# Changing a minibinder against a putative ribose-5-phosphate isomerase B

The target is a putative ribose-5-phosphate isomerase B from the Patescibacteria group.

Target sequence: MIFIASDHRGYNLKEKVKLWLTEWGQEYEDMGNNRLDPEDDYPDFAALVAKSVKGQESERVEEKVLGVVICGSGVGIDIAANRFTGIRCGLGFSAEQIKKAREDDDINCLALAADFLDEETAKNIIKTFLGTEFSSEEKKERRIEKLDQLD

Starting binder sequence: NSERERNLLEVMLMLFDRMLTKGQIPGGNPDPLQRRLARILRRIRDPELLRRAVEAVRSFAERVKDVPDPEIRAQFERVATGLVEEAERVLQ

All structures and binding effects described here come from computation, not from experiment.

## Asn7His

Asn7, in the binder's first helix, only grazes the target's Lys51, Lys54 and Gly55. What happens when it becomes histidine?

Prediction: The modelled interface deteriorates relative to the parent, the best design so far, which here is the starting sequence. The new design cannot be placed reliably on the target, so its contacts are unknown. A polar ring may be a poor match for this spot. The change is dropped.

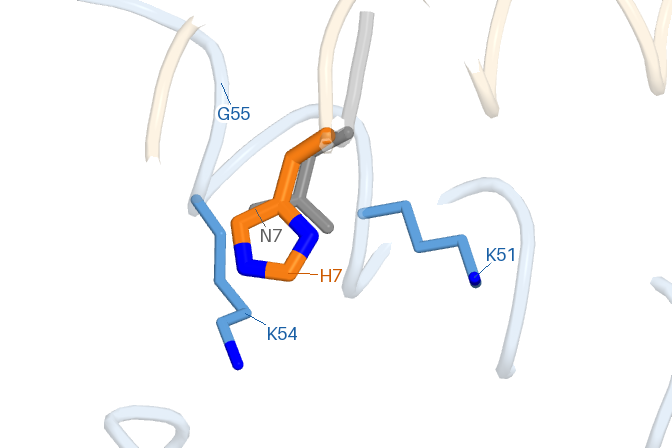
Asn7His beside target Lys51, Lys54 and Gly55, with the old side chain in gray, the new one in orange and the target's residues in blue. These views use one predicted model apiece and draw its polar contacts as dashes; the text goes by what most predictions agree on, which may be fewer bonds.

## Asn7Gln

What if the same binder asparagine, at the fringe of target Lys51, Lys54 and Gly55, becomes glutamine?

Prediction: This design is predicted to bind much more weakly, and the parent stays. No dependable arrangement of the complex emerges. Glutamine carries the same amide one carbon farther out, which suggests that extra reach is no help when it ends in this polar group.

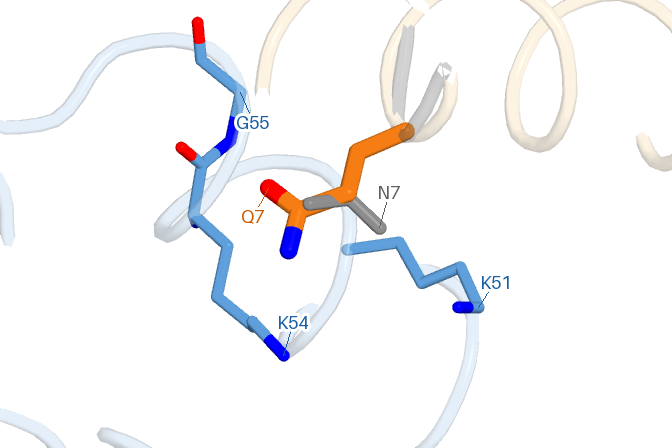
Asn7Gln, laid onto the parent's pose, with target Lys51, Lys54 and Gly55.

## Asn7Glu + Pro26Leu

Binder Asn7 brushes target Lys51, Lys54 and Gly55, while Pro26, in a binder loop, brushes target Asp30 and Met31. How do glutamate and leucine fare in their places?

Prediction: The modelled interface deteriorates sharply, and neither change is kept. An acid beside lysines might look attractive, but the design has no trustworthy pose in which to check for a salt bridge. The cause could be the new charge, the loss of proline's constraint on the loop, or both.

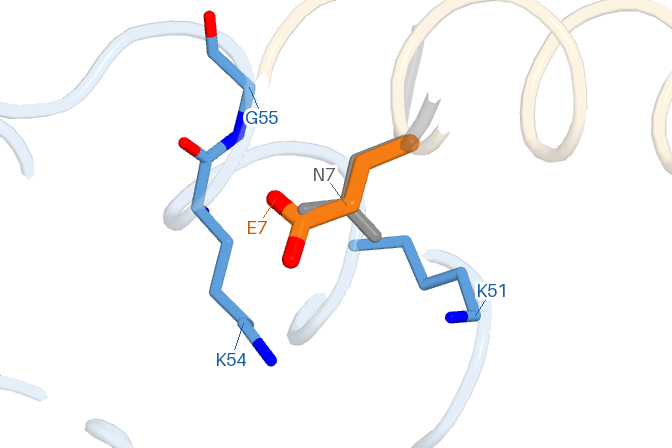
Asn7Glu, superimposed on the parent's pose, near target Lys51, Lys54 and Gly55.

## Gly28Tyr

Gly28, in the same binder loop, makes only glancing contact with target Asn34. What does a tyrosine do here?

Prediction: Weaker binding is expected, so glycine stays. The binder's placement is too uncertain to assign contacts. Glycine permits backbone angles that other residues resist, and the loop may need that freedom or simply lack room for a ring.

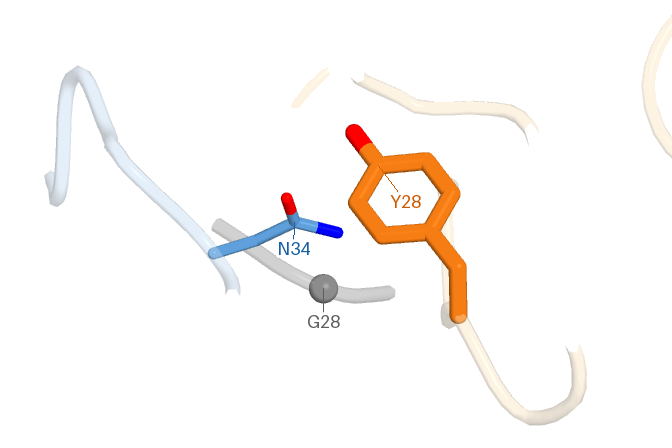
Gly28Tyr, laid onto the parent's pose, next to target Asn34.

## Leu8Val

Leu8, in the binder's first helix, rests against target Gly55. Does shortening it to valine matter?

Prediction: The modelled interface is essentially unchanged, and the parent is retained. Valine also rests against Gly55, so the smaller side chain apparently suffices for this contact.

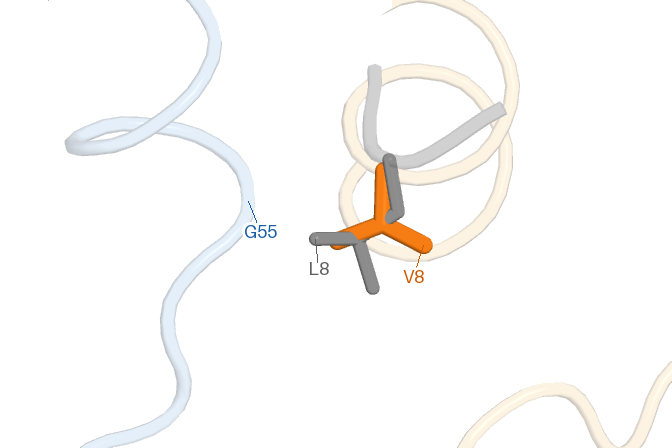
Leu8Val beside target Gly55.

## Arg39Ile

Arg39, in the binder's second helix, forms a salt bridge with target Glu29. What follows from replacing it with isoleucine?

Prediction: The design is predicted to bind about as tightly as the parent, which stays. Isoleucine makes no lasting contact with the target, so the salt bridge seems to contribute little, as is common for charge pairs that compete with water.

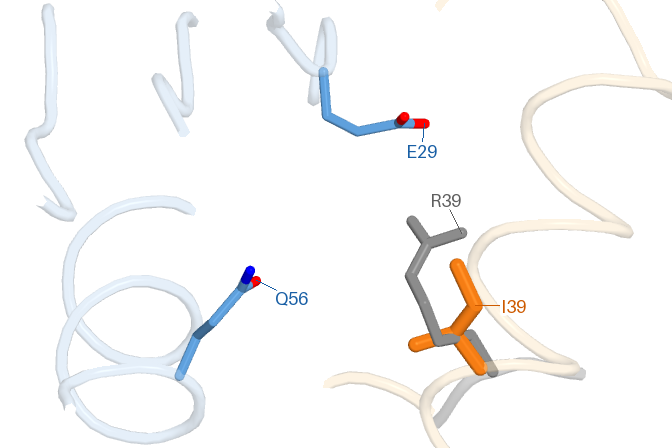
Arg39Ile with target Glu29 and Gln56.

## Arg36Phe

Arg36, also in the binder's second helix, lies against target Glu29, forms a salt bridge with it and hydrogen-bonds to the backbone of target Asp30. How does phenylalanine compare?

Prediction: The modelled interface improves, and this design becomes the parent. Phe36 gives up the polar bonds and nestles against target Phe3, Glu29 and Met31. Covering the nonpolar side chains of Phe3 and Met31 probably repays that loss. Elsewhere, binder Leu8 gains contact with target Gln56, and binder Arg39 forms a salt bridge with target Glu27.

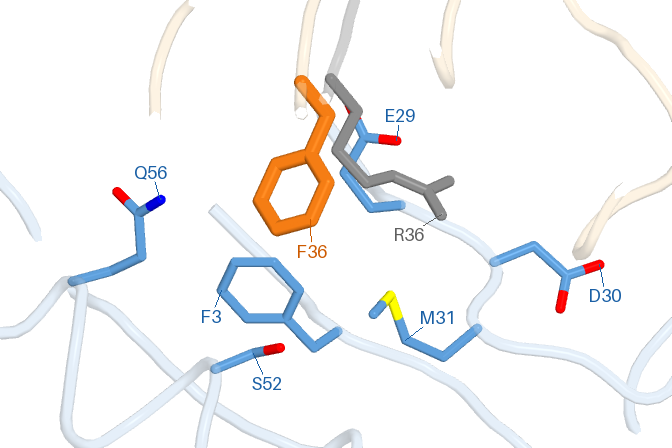
Arg36Phe among target Phe3, Glu29, Asp30 and Met31.

## Arg4Phe + Phe36Leu

Arg4, early in the binder's first helix, skims target Lys54, Gly55 and Glu57 in this parent, and binder Phe36 sits against target Phe3, Glu29 and Met31. What if they become phenylalanine and leucine, respectively?

Prediction: Computed binding is far weaker, with no reliable pose, and both changes are discarded. Leucine may cover the patch less well than a flat ring, or the binder may miss its arginine near the acidic Glu57. This design cannot separate the two effects.

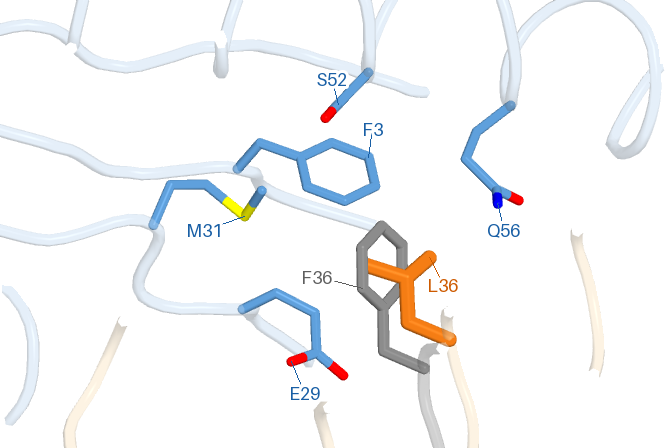
Phe36Leu with target Phe3, Glu29, Met31, Ser52 and Gln56.

## Glu10Leu

Glu10, in the binder's first helix, lies along target Lys51 and forms a salt bridge with it. What is the effect of leucine here?

Prediction: The modelled interface deteriorates badly, so Glu10 remains. The binder no longer settles into a credible position. Leucine could in principle touch the lysine's carbon chain but cannot balance its charge, which suggests that this particular salt bridge matters.

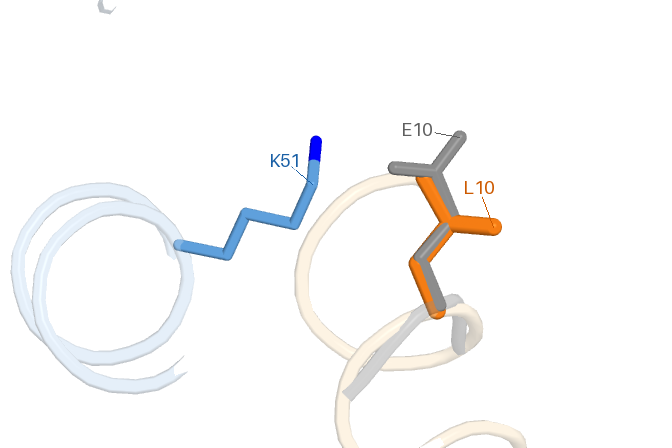
Glu10Leu beside target Lys51.

## Asn7Leu

Binder Asn7 still has only faint contact with target Lys51, Lys54 and Gly55. How does the design respond to leucine?

Prediction: It is predicted to bind more tightly and becomes the parent. Leu7 presses against Lys51 and Lys54, although binder Glu10 loses its close packing with Lys51. Lysine has a long hydrocarbon stem beneath its charged tip, and leucine probably suits those stems better than the more polar residues tried here on the starting design.

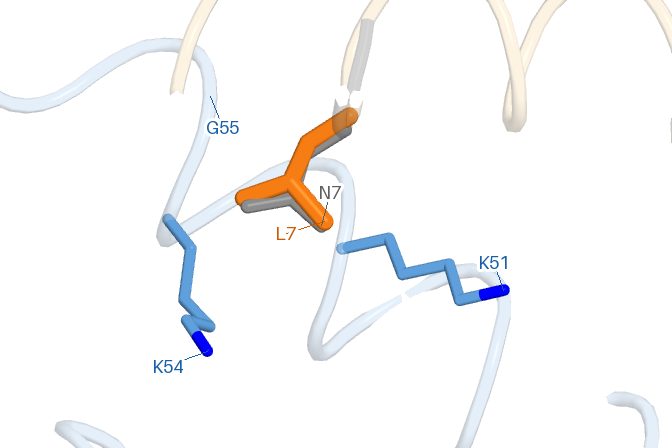
Asn7Leu with target Lys51, Lys54 and Gly55.

## Ile25Val

Ile25, in the binder's loop, hydrogen-bonds through its backbone to target Asn34. What comes of trimming it to valine?

Prediction: Modelled binding holds steady, and the parent keeps isoleucine. Valine makes the same hydrogen bond. Because that bond uses the main chain, a similar branched side chain probably serves equally well.

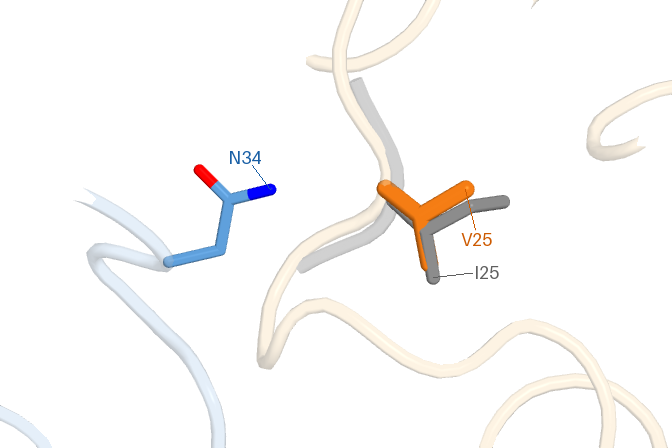
Ile25Val next to target Asn34.

## Pro32Arg + Ala87Val

Pro32, in the binder's second helix, scarcely reaches target Glu29, and Ala87, in its fourth helix, has no persistent contact with the target. What happens with arginine at 32 and valine at 87?

Prediction: The modelled interface improves, and both changes pass into the parent. Arg32 lies against target Tyr28 and hydrogen-bonds to its backbone, while Val87 still makes no lasting contact. The arginine's reach to this target strand is the likelier explanation, but neither change is tested alone, and valine could act through the binder's fold.

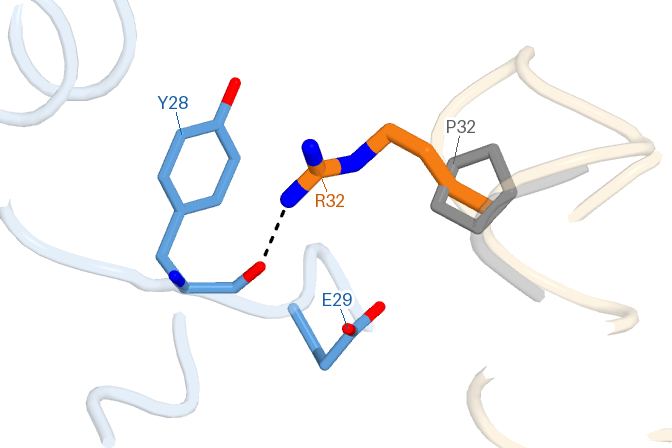
Pro32Arg with target Tyr28 and Glu29.

## Gly27Val + Arg32Tyr

Gly27, in the binder's loop, lightly touches target Lys18, Asp30, Gly32 and Asn34, while binder Arg32 leans on target Tyr28 and bonds to its backbone. How do valine at 27 and tyrosine at 32 fare?

Prediction: The design is predicted to bind more weakly and is set aside. Val27 meets target Asp30 and Met31, and Tyr32 trades Tyr28 for packing and a hydrogen bond with target Glu29. The backbone of binder Gly28 gains a bond to target Asn34, and binder Arg43 settles against target Gln56.

However, binder Leu15 and Gln24 lose their packing with target Met31 and Asn34, respectively, and binder Arg39 loses its salt bridge with target Glu27. The new contacts may displace more useful ones, though neither change can be blamed alone.

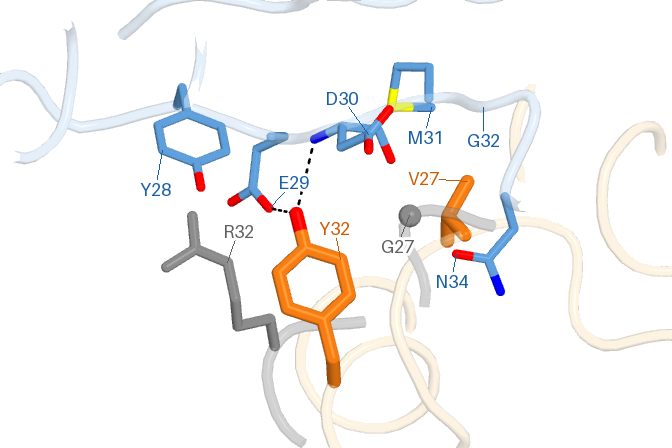
Gly27Val + Arg32Tyr with target Tyr28, Glu29, Asp30, Met31, Gly32 and Asn34.

## Met14Arg

Met14, in the binder's first helix, fits against Ala47, Leu48 and Lys51 on a target helix. What does arginine do in its place?

Prediction: The modelled interface deteriorates greatly, leaving no convincing pose, and methionine stays. Arginine would bring a positive charge onto a nonpolar surface next to a lysine, probably at the cost of both shedding water and repelling its neighbor.

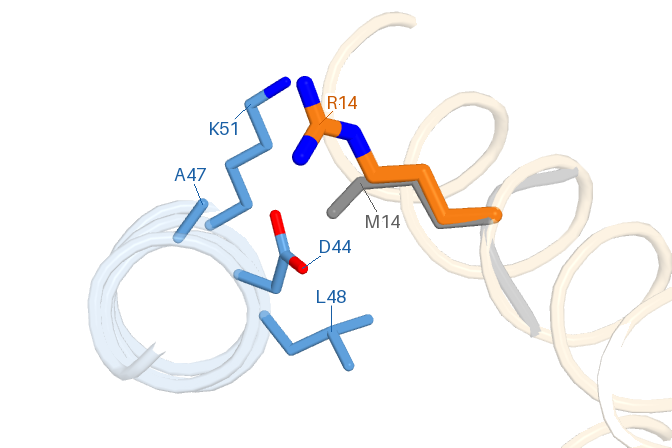
Met14Arg, overlaid on the parent's pose, with target Asp44, Ala47, Leu48 and Lys51.

## Phe36Arg

Binder Phe36 contacts target Phe3, Glu29 and Met31. What if the original arginine returns in the present parent?

Prediction: Much weaker binding is expected, and Phe36 is kept. The complex is too uncertain to show whether arginine recovers its old bonds. This single change supports the idea that the ring's nonpolar packing remains important even with the later changes in place.

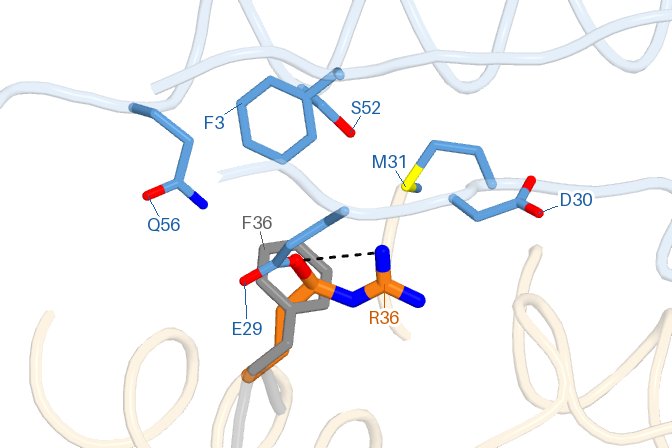
Phe36Arg among target Phe3, Glu29, Asp30 and Met31.

## Leu8Arg

Binder Leu8 now rests on Gly55 and Gln56, at the end of a target helix. How does arginine perform here?

Prediction: This design is predicted to bind more tightly and takes over as the parent. Arg8 stays against Gly55 and adds a hydrogen bond to its backbone. The packing with Gln56 goes, as does that of binder Arg4 with Gly55. Backbone carbonyls at a helix end often lack partners, so arginine probably helps by donating a bond that neither leucine nor valine can offer.

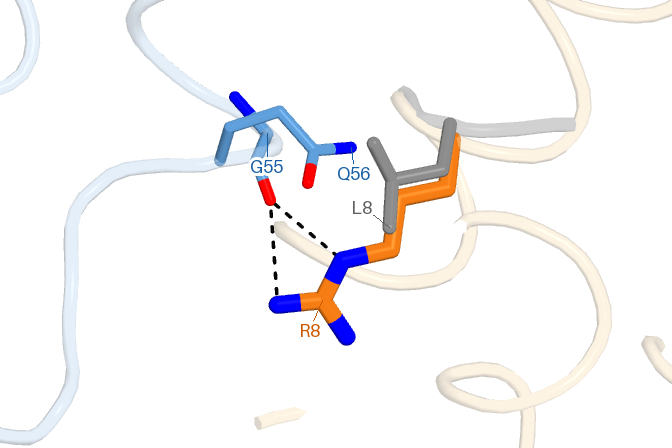
Leu8Arg beside target Gly55 and Gln56.

## Leu7Tyr

Binder Leu7 lies against target Lys51, Lys54 and Gly55. What results from the larger tyrosine?

Prediction: The modelled interface is about as good as before, and leucine stays. Tyr7 rests on Lys51 and Lys54, and binder Val11 gains contact with target Ser52. Tyrosine's ring, larger and less polar than histidine's, seems to cover the lysine stems much as leucine does.

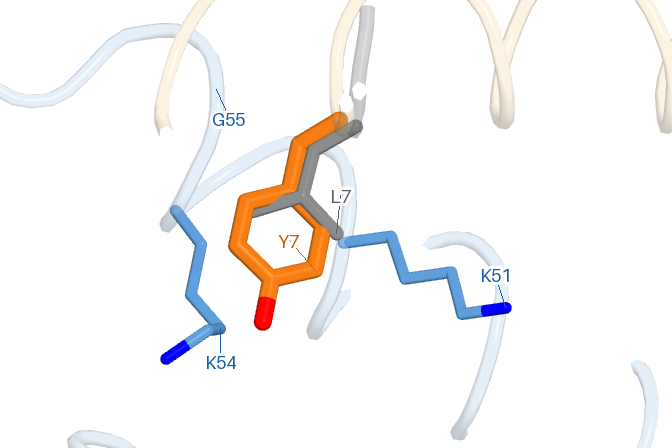
Leu7Tyr with target Lys51, Lys54 and Gly55.

## Asn7Leu + Leu8Arg + Pro32Arg + Arg36Phe + Ala87Val

The best design overall carries these five changes and is predicted to bind far more tightly than the starting binder.

Final sequence: NSERERLRLEVMLMLFDRMLTKGQIPGGNPDRLQRFLARILRRIRDPELLRRAVEAVRSFAERVKDVPDPEIRAQFERVATGLVEEVERVLQ

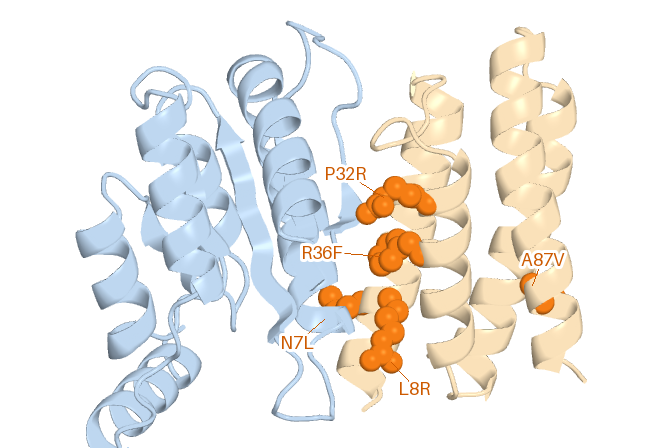
The whole final complex, with the target in pale blue, the binder in pale orange and the side chains that differ from the start as orange spheres.

## What does this target want from a binder?

Along the target helix from Asp44 to Gln56, the predictions favor nonpolar packing flanked by polar bonds. Binder position 7 suits leucine or tyrosine against the lysine stems, while binder Val11, Met14 and Leu15 together cover target Met31, Ala47, Leu48 and Lys51. Around them, binder Glu10 pairs with target Lys51, binder Arg18 pairs with target Asp44, and binder Arg8 bonds to the backbone of target Gly55. Val11, Leu15 and Arg18 are never varied, so their roles rest on modelled contacts alone.

On the target's strands, the predictions favor phenylalanine at binder position 36, against target Phe3 and Glu29. Arginine at 32, reaching target Tyr28, also appears useful, although its gain comes together with Ala87Val. The binder's loop holds target Asn34 through Gln24 and the backbone of position 25, where isoleucine and valine serve alike. The charge at binder position 39 seems dispensable, at least in the starting design.

The predictions argue against histidine or glutamine at binder position 7, leucine in place of the acid at 10, arginine at 14 or 36, and tyrosine at 28. Asn7Glu + Pro26Leu, Arg4Phe + Phe36Leu and Gly27Val + Arg32Tyr are disfavored as pairs. Arginine shows how much the setting matters: it appears to help where it can reach the target's backbone without sacrificing a nonpolar patch, and to hurt where such a patch needs covering.